Biochemist: How does an antibody grip a site that mixes charged side chains, aromatic rings and exposed loop backbone? Our target is a (2Fe-2S) ferredoxin domain-containing protein from Cyanobacteriota: MESSRQVLVCQYVNCQSSGSEAVLSAFRANPVAGVEVVASECQGQCSVGPTVRVLPDETWYCRVKPEDVIEIVDHHLWDGKPVERLLHPRFHPKF

The starting Fv, numbered sequentially along each chain, is: VH: EVQLVQSGAEVKKPGSSVKVSCKASGGTATRSFVSWVRQAPGQGLEWMGVIDVNKGLTNYAQKFQGRVTITADESTSTAYMELSSLRSEDTAVYYCARLSIGYSPENFGEYWGQGTLVTVSS VL: NFMLTQPHSVSESPGKTVTISCTRSSGSIGREYAQWYQQRPGSAPTTVIYDNSDRASGVPDRFSGSIDSSSNSASLTISGLKTEDEADYYCQSYDDNVALWVFGGGTKLTVL

Structural biologist: None of these binders has been made or tested; structures and outcomes alike are computed. Let's mark antibody residues heavy or light and leave the target's unmarked.

Biochemist: Take light D96E+A99T. Light D96 grazes the target's K94, and light A99 rests on F95. Beneficial, detrimental or neutral?

Structural biologist: Neutral, by prediction, so the start remains the current lead. Light E96 finds no steady partner, while light T99 trades F95 for P93 and K94, perhaps an even exchange.

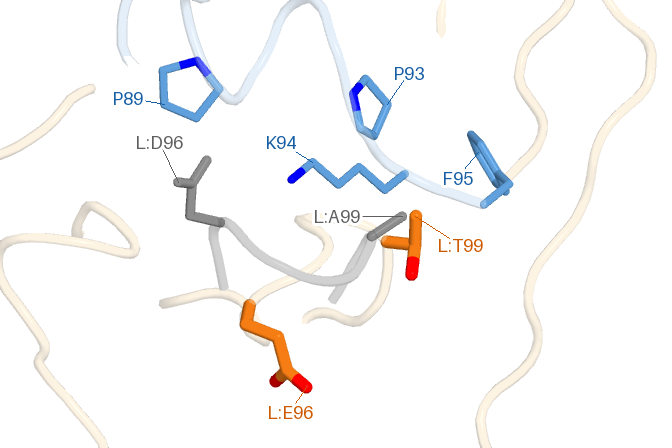
Light D96E+A99T near target P89, P93, K94 and F95, with old side chains gray, new ones orange and target residues blue. These views use one predicted model apiece and draw its polar contacts as dashes; a bond that most other predictions lack is treated as absent in the text.

Biochemist: In heavy L99P + light Y50M, the original leucine touches R90 and F91, and the tyrosine hydrogen-bonds to G44's backbone. True or false: this mutant binds less tightly.

Structural biologist: True, far less tightly in the prediction. No reliable pose emerges, so contacts can't explain it, though proline might distort heavy CDR3.

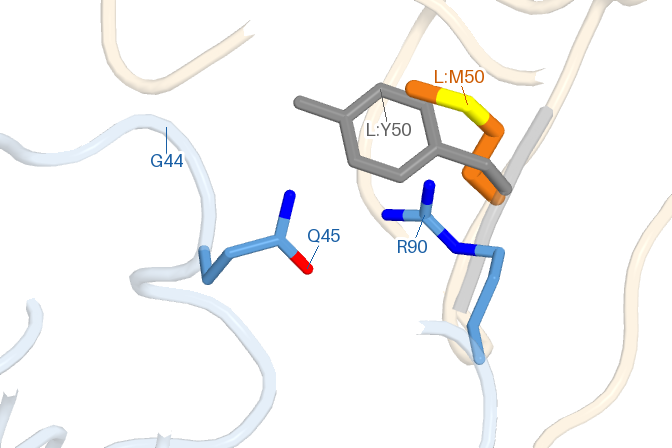
Light Y50M near target G44, Q45 and R90.

Biochemist: Light G30E+D96S replaces residues that only brush R63 and K94, respectively. Is it affinity-enhancing or affinity-reducing?

Structural biologist: Expected to be enhancing, and it becomes the current lead. Light E30 has no lasting contact, but light S96 meets P89 and forms a backbone-to-backbone hydrogen bond with K94, while light Y94 gains a bond to R90. The small serine may let its loop settle closer, although neither replacement is isolated.

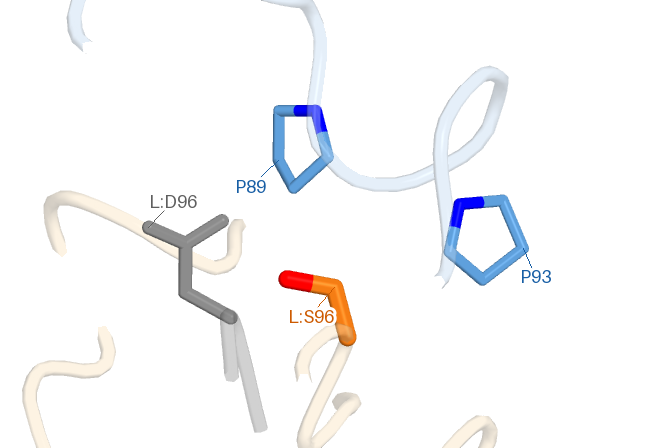
Light D96S near target P89 and P93.

Biochemist: Heavy F33 lies against F91 and P93, and light D54 hydrogen-bonds to S47. Suppose heavy F33M + light D54Y were introduced. What happens?

Structural biologist: Binding is predicted to weaken. Methionine keeps both contacts, but tyrosine leans on G44 and gives up the S47 bonds, a plausible cost. Light R31 also comes near the like-charged R63.

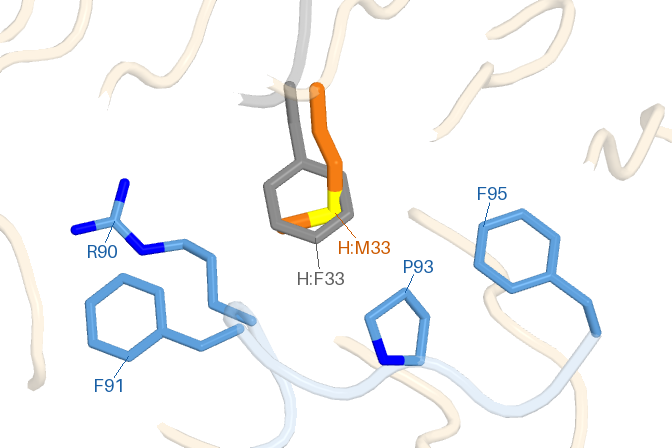
Heavy F33M near target R90, F91, P93 and F95.

Biochemist: Would heavy F33N + light Y50V hurt? It replaces that same phenylalanine and the tyrosine bonded to G44.

Structural biologist: Yes, it's predicted to hurt. Asparagine scarcely reaches R90, F91 and P93, and valine touches R90 but can't supply the G44 bond. Heavy E110 also loses its salt bridge to R90, so the damage may be spread across the interface.

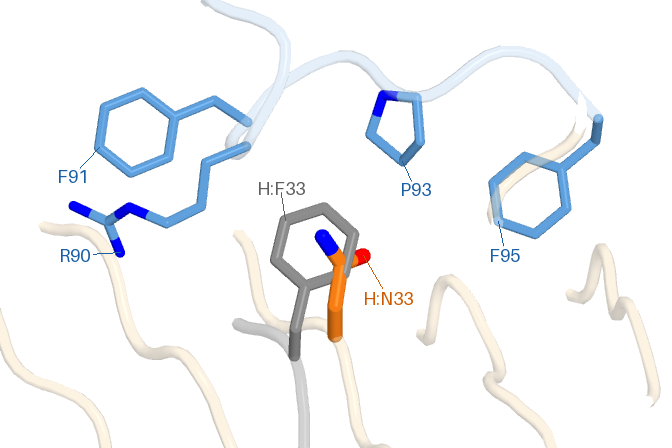
Heavy F33N near target R90, F91, P93 and F95.

Biochemist: Light Y94 touches and hydrogen-bonds to R90, while light N97 skims K94. Tell me if light Y94I+N97S compromises binding.

Structural biologist: It doesn't; predicted binding strengthens, making this the current lead. Light I94 sits against P89 and R90, light S97 still skims K94, and light W101 picks up P93. Better nonpolar packing around the prolines may outweigh the lost hydrogen bond.

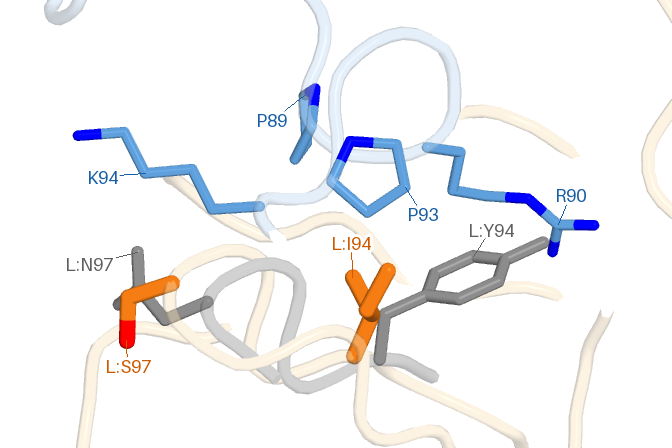
Light Y94I+N97S near target P89, R90, P93 and K94.

Biochemist: Heavy N59 contacts F95, and light E32 just reaches P89. Choose a label for heavy N59W + light E32I: beneficial, detrimental or neutral.

Structural biologist: Strongly detrimental, as computed. Tryptophan might crowd F95, but without a dependable pose that is a guess, and either replacement could be responsible.

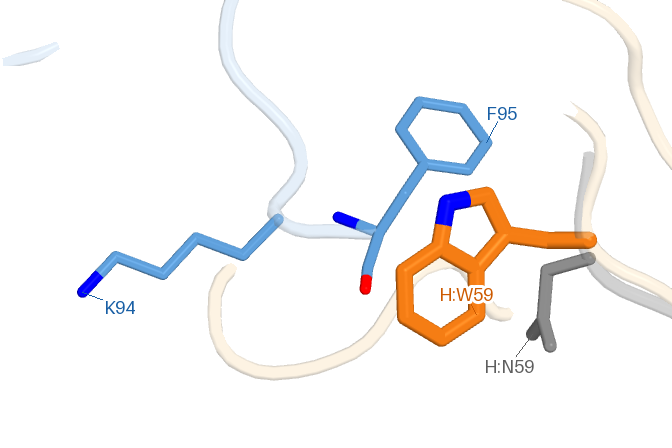
Heavy N59W, laid onto the earlier design's pose, near target K94 and F95.

Biochemist: Heavy F108 rests on Q45 and F91, and light R31 grazes R63 and P89. True or false: heavy F108N + light R31K binds less tightly than the current lead.

Structural biologist: False; modelled binding is roughly equal, so neither replacement is kept. Asparagine hydrogen-bonds to Q43's backbone, possibly offsetting the lost packing, and lysine only brushes P89.

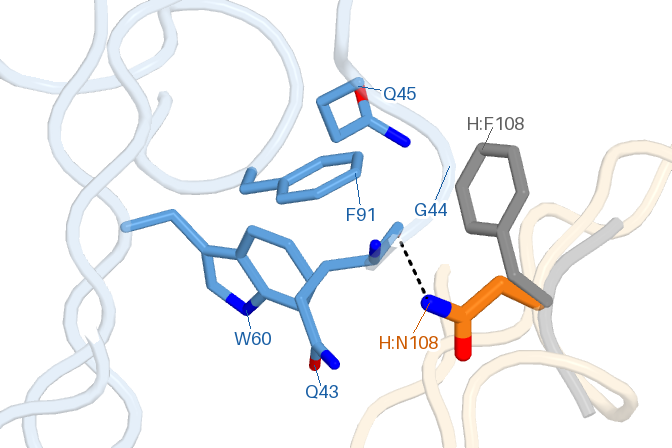
Heavy F108N near target Q43, G44, Q45, W60 and F91.

Biochemist: Light Y33 nestles against V48, C62, H88 and P89, and light S53 hydrogen-bonds to S47. Should light Y33F+S53G enhance or reduce affinity?

Structural biologist: It's expected to enhance it, and this mutant becomes the current lead. Phenylalanine keeps the ring's contacts, glycine bonds to S47 through its backbone, and light D54 gains a bond to C46's backbone. Glycine's flexibility may help the loops fit together. Heavy L99 also regains contact with R90.

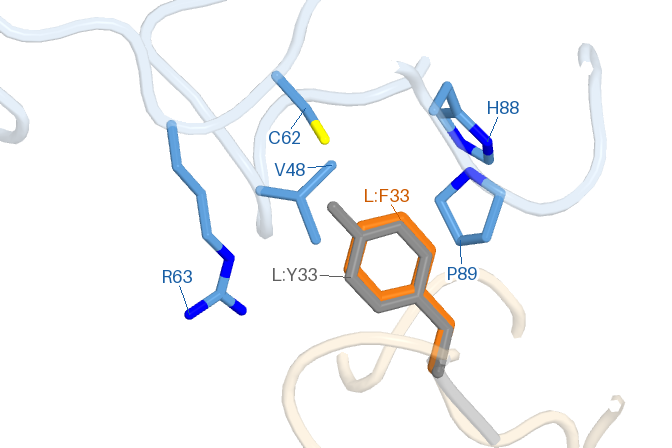
Light Y33F near target V48, C62, R63, H88 and P89.

Biochemist: Heavy Y103 touches L55 and bonds through its backbone to R53. Light D51 touches V48, hydrogen-bonds to H88 and salt-bridges R90. What would heavy Y103I + light D51K do?

Structural biologist: The prediction is weaker binding. Isoleucine keeps the R53 bond but loses L55. Lysine bonds to Q45 instead of H88, and R90 loses its salt bridges to both light 51 and heavy E110. A positive charge beside that arginine is probably unwelcome.

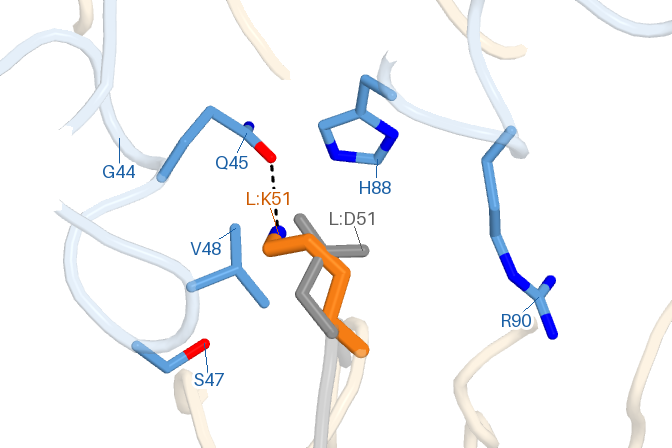
Light D51K near target Q45, V48, H88 and R90.

Biochemist: Would heavy E110D + light Y50R hurt? The glutamate pairs with R90, and the tyrosine touches G44 and bonds to its backbone.

Structural biologist: No real effect is predicted, and the current lead stays. Aspartate keeps the salt bridge and arginine donates the hydrogen bond, which apparently suffices.

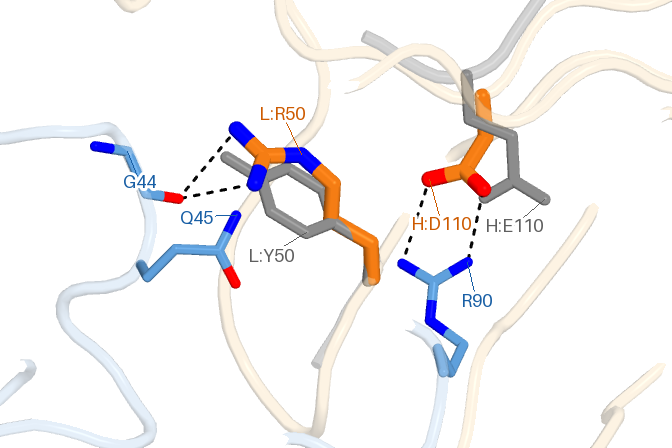
Heavy E110D + light Y50R near target G44, Q45 and R90.

Biochemist: Light V98 grazes K94, while light A99 now bonds backbone to backbone with K94 and touches F95. Tell me if light V98Y+A99K compromises binding.

Structural biologist: Yes, predicted binding is severely compromised. Tyrosine finds no stable contact, and lysine lies against K94, losing both the backbone bond and F95. Light S96 loses its hold on P89 and K94 too. Added bulk and like charge may push the target's tail away.

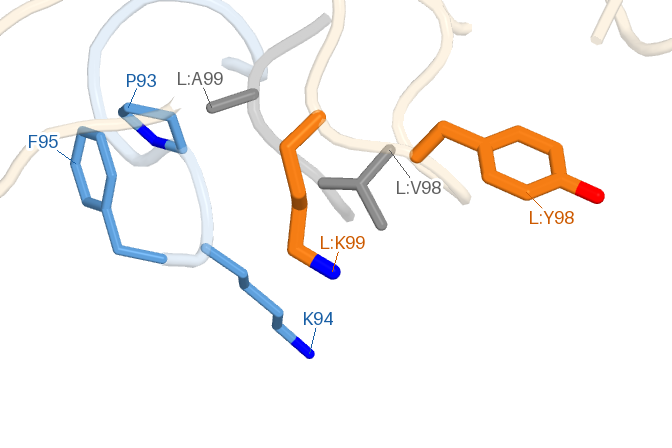
Light V98Y+A99K near target P93, K94 and F95.

Biochemist: Heavy I101 contacts W60 and F91, and light F33 covers V48, C62, H88 and P89. Is heavy I101F + light F33Y beneficial, detrimental or neutral?

Structural biologist: Computed as neutral, so it isn't kept. Both rings retain those partners, suggesting some latitude in these patches, although light Q35 loses a hydrogen bond to R90.

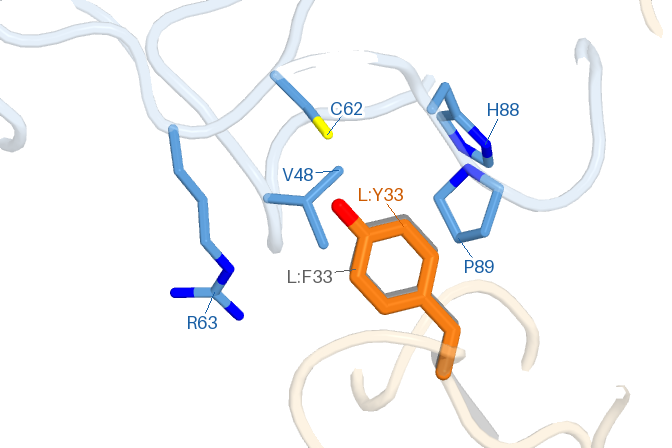
Light F33Y near target V48, C62, R63, H88 and P89.

Biochemist: Heavy V50 touches F95, and light D51 engages V48, H88 and R90. True or false: heavy V50W + light D51T binds less tightly.

Structural biologist: True, by prediction. Tryptophan reaches P93 as well as F95, and threonine keeps V48 and bonds to Q45. But R90 again loses its salt bridges, suggesting that merely removing the negative charge at light 51 is costly.

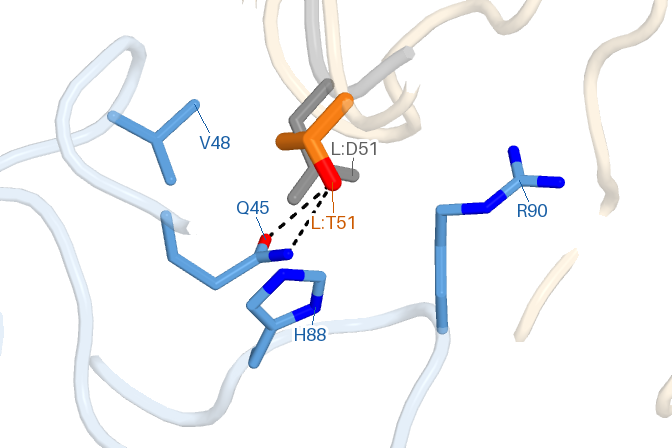
Light D51T near target Q45, V48, H88 and R90.

Biochemist: Heavy F33 now spans F91, P93 and F95, and heavy E110 pairs with R90. Is heavy F33K+E110D affinity-enhancing or affinity-reducing?

Structural biologist: Expected to be neither, so the current lead stands. Aspartate preserves the salt bridge. Lysine touches P93 and hydrogen-bonds to F91's backbone, perhaps compensating for the missing ring.

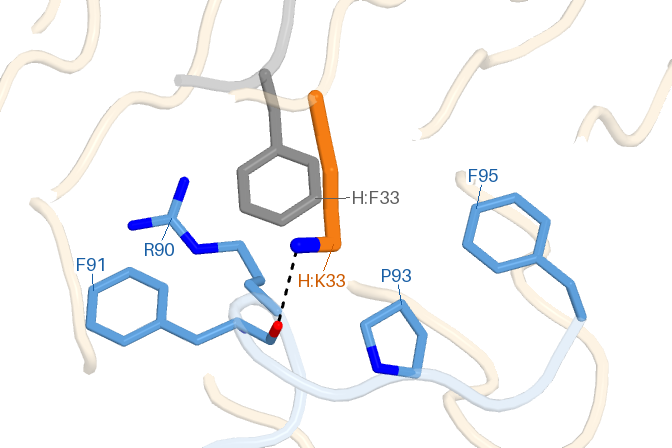
Heavy F33K near target R90, F91, P93 and F95.

Biochemist: Which design comes out best overall?

Structural biologist: The one carrying light G30E+Y33F+S53G+Y94I+D96S+N97S, predicted to bind far better than the start: VH: EVQLVQSGAEVKKPGSSVKVSCKASGGTATRSFVSWVRQAPGQGLEWMGVIDVNKGLTNYAQKFQGRVTITADESTSTAYMELSSLRSEDTAVYYCARLSIGYSPENFGEYWGQGTLVTVSS VL: NFMLTQPHSVSESPGKTVTISCTRSSGSIEREFAQWYQQRPGSAPTTVIYDNGDRASGVPDRFSGSIDSSSNSASLTISGLKTEDEADYYCQSIDSSVALWVFGGGTKLTVL

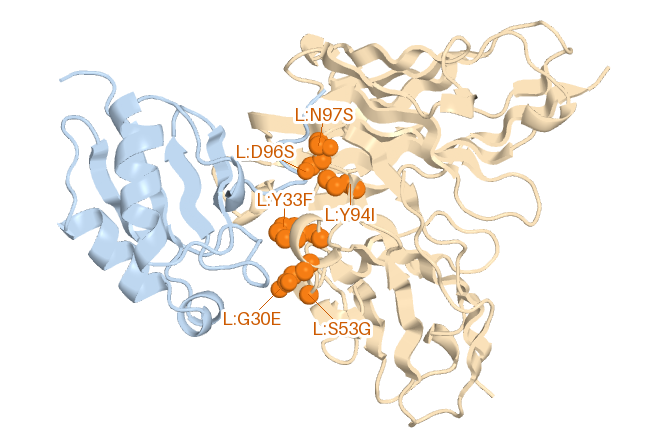
The whole final complex, with the target pale blue, the binder pale orange and side chains that differ from the start as orange spheres.

Biochemist: So what does this target want from a binder?

Structural biologist: The replacements come in pairs, so individual roles are inferred. The predictions favor surrounding R90 with carboxylates: aspartate at light 51 and either acid at heavy 110. Along the loop from G44 to S47, they favor hydrogen bonding, with a long donor at light 50, glycine at light 53 and aspartate at light 54.

For packing, they favor an aromatic ring at light 33, isoleucine at light 94 beside P89, and hydrophobic side chains at heavy 99 and 101 against F91. Small residues at light 96 and 99 appear to let the backbone pair with K94, while heavy V50, D52, L57 and N59 cradle F95. Heavy 33 and 108 seem able to trade a ring for a hydrogen bond to the target's backbone.

The predictions argue against removing the acids at light 51 and 54, losing the donor at light 50, putting proline at heavy 99, or crowding the target's tail from heavy 59 or light 98 and 99.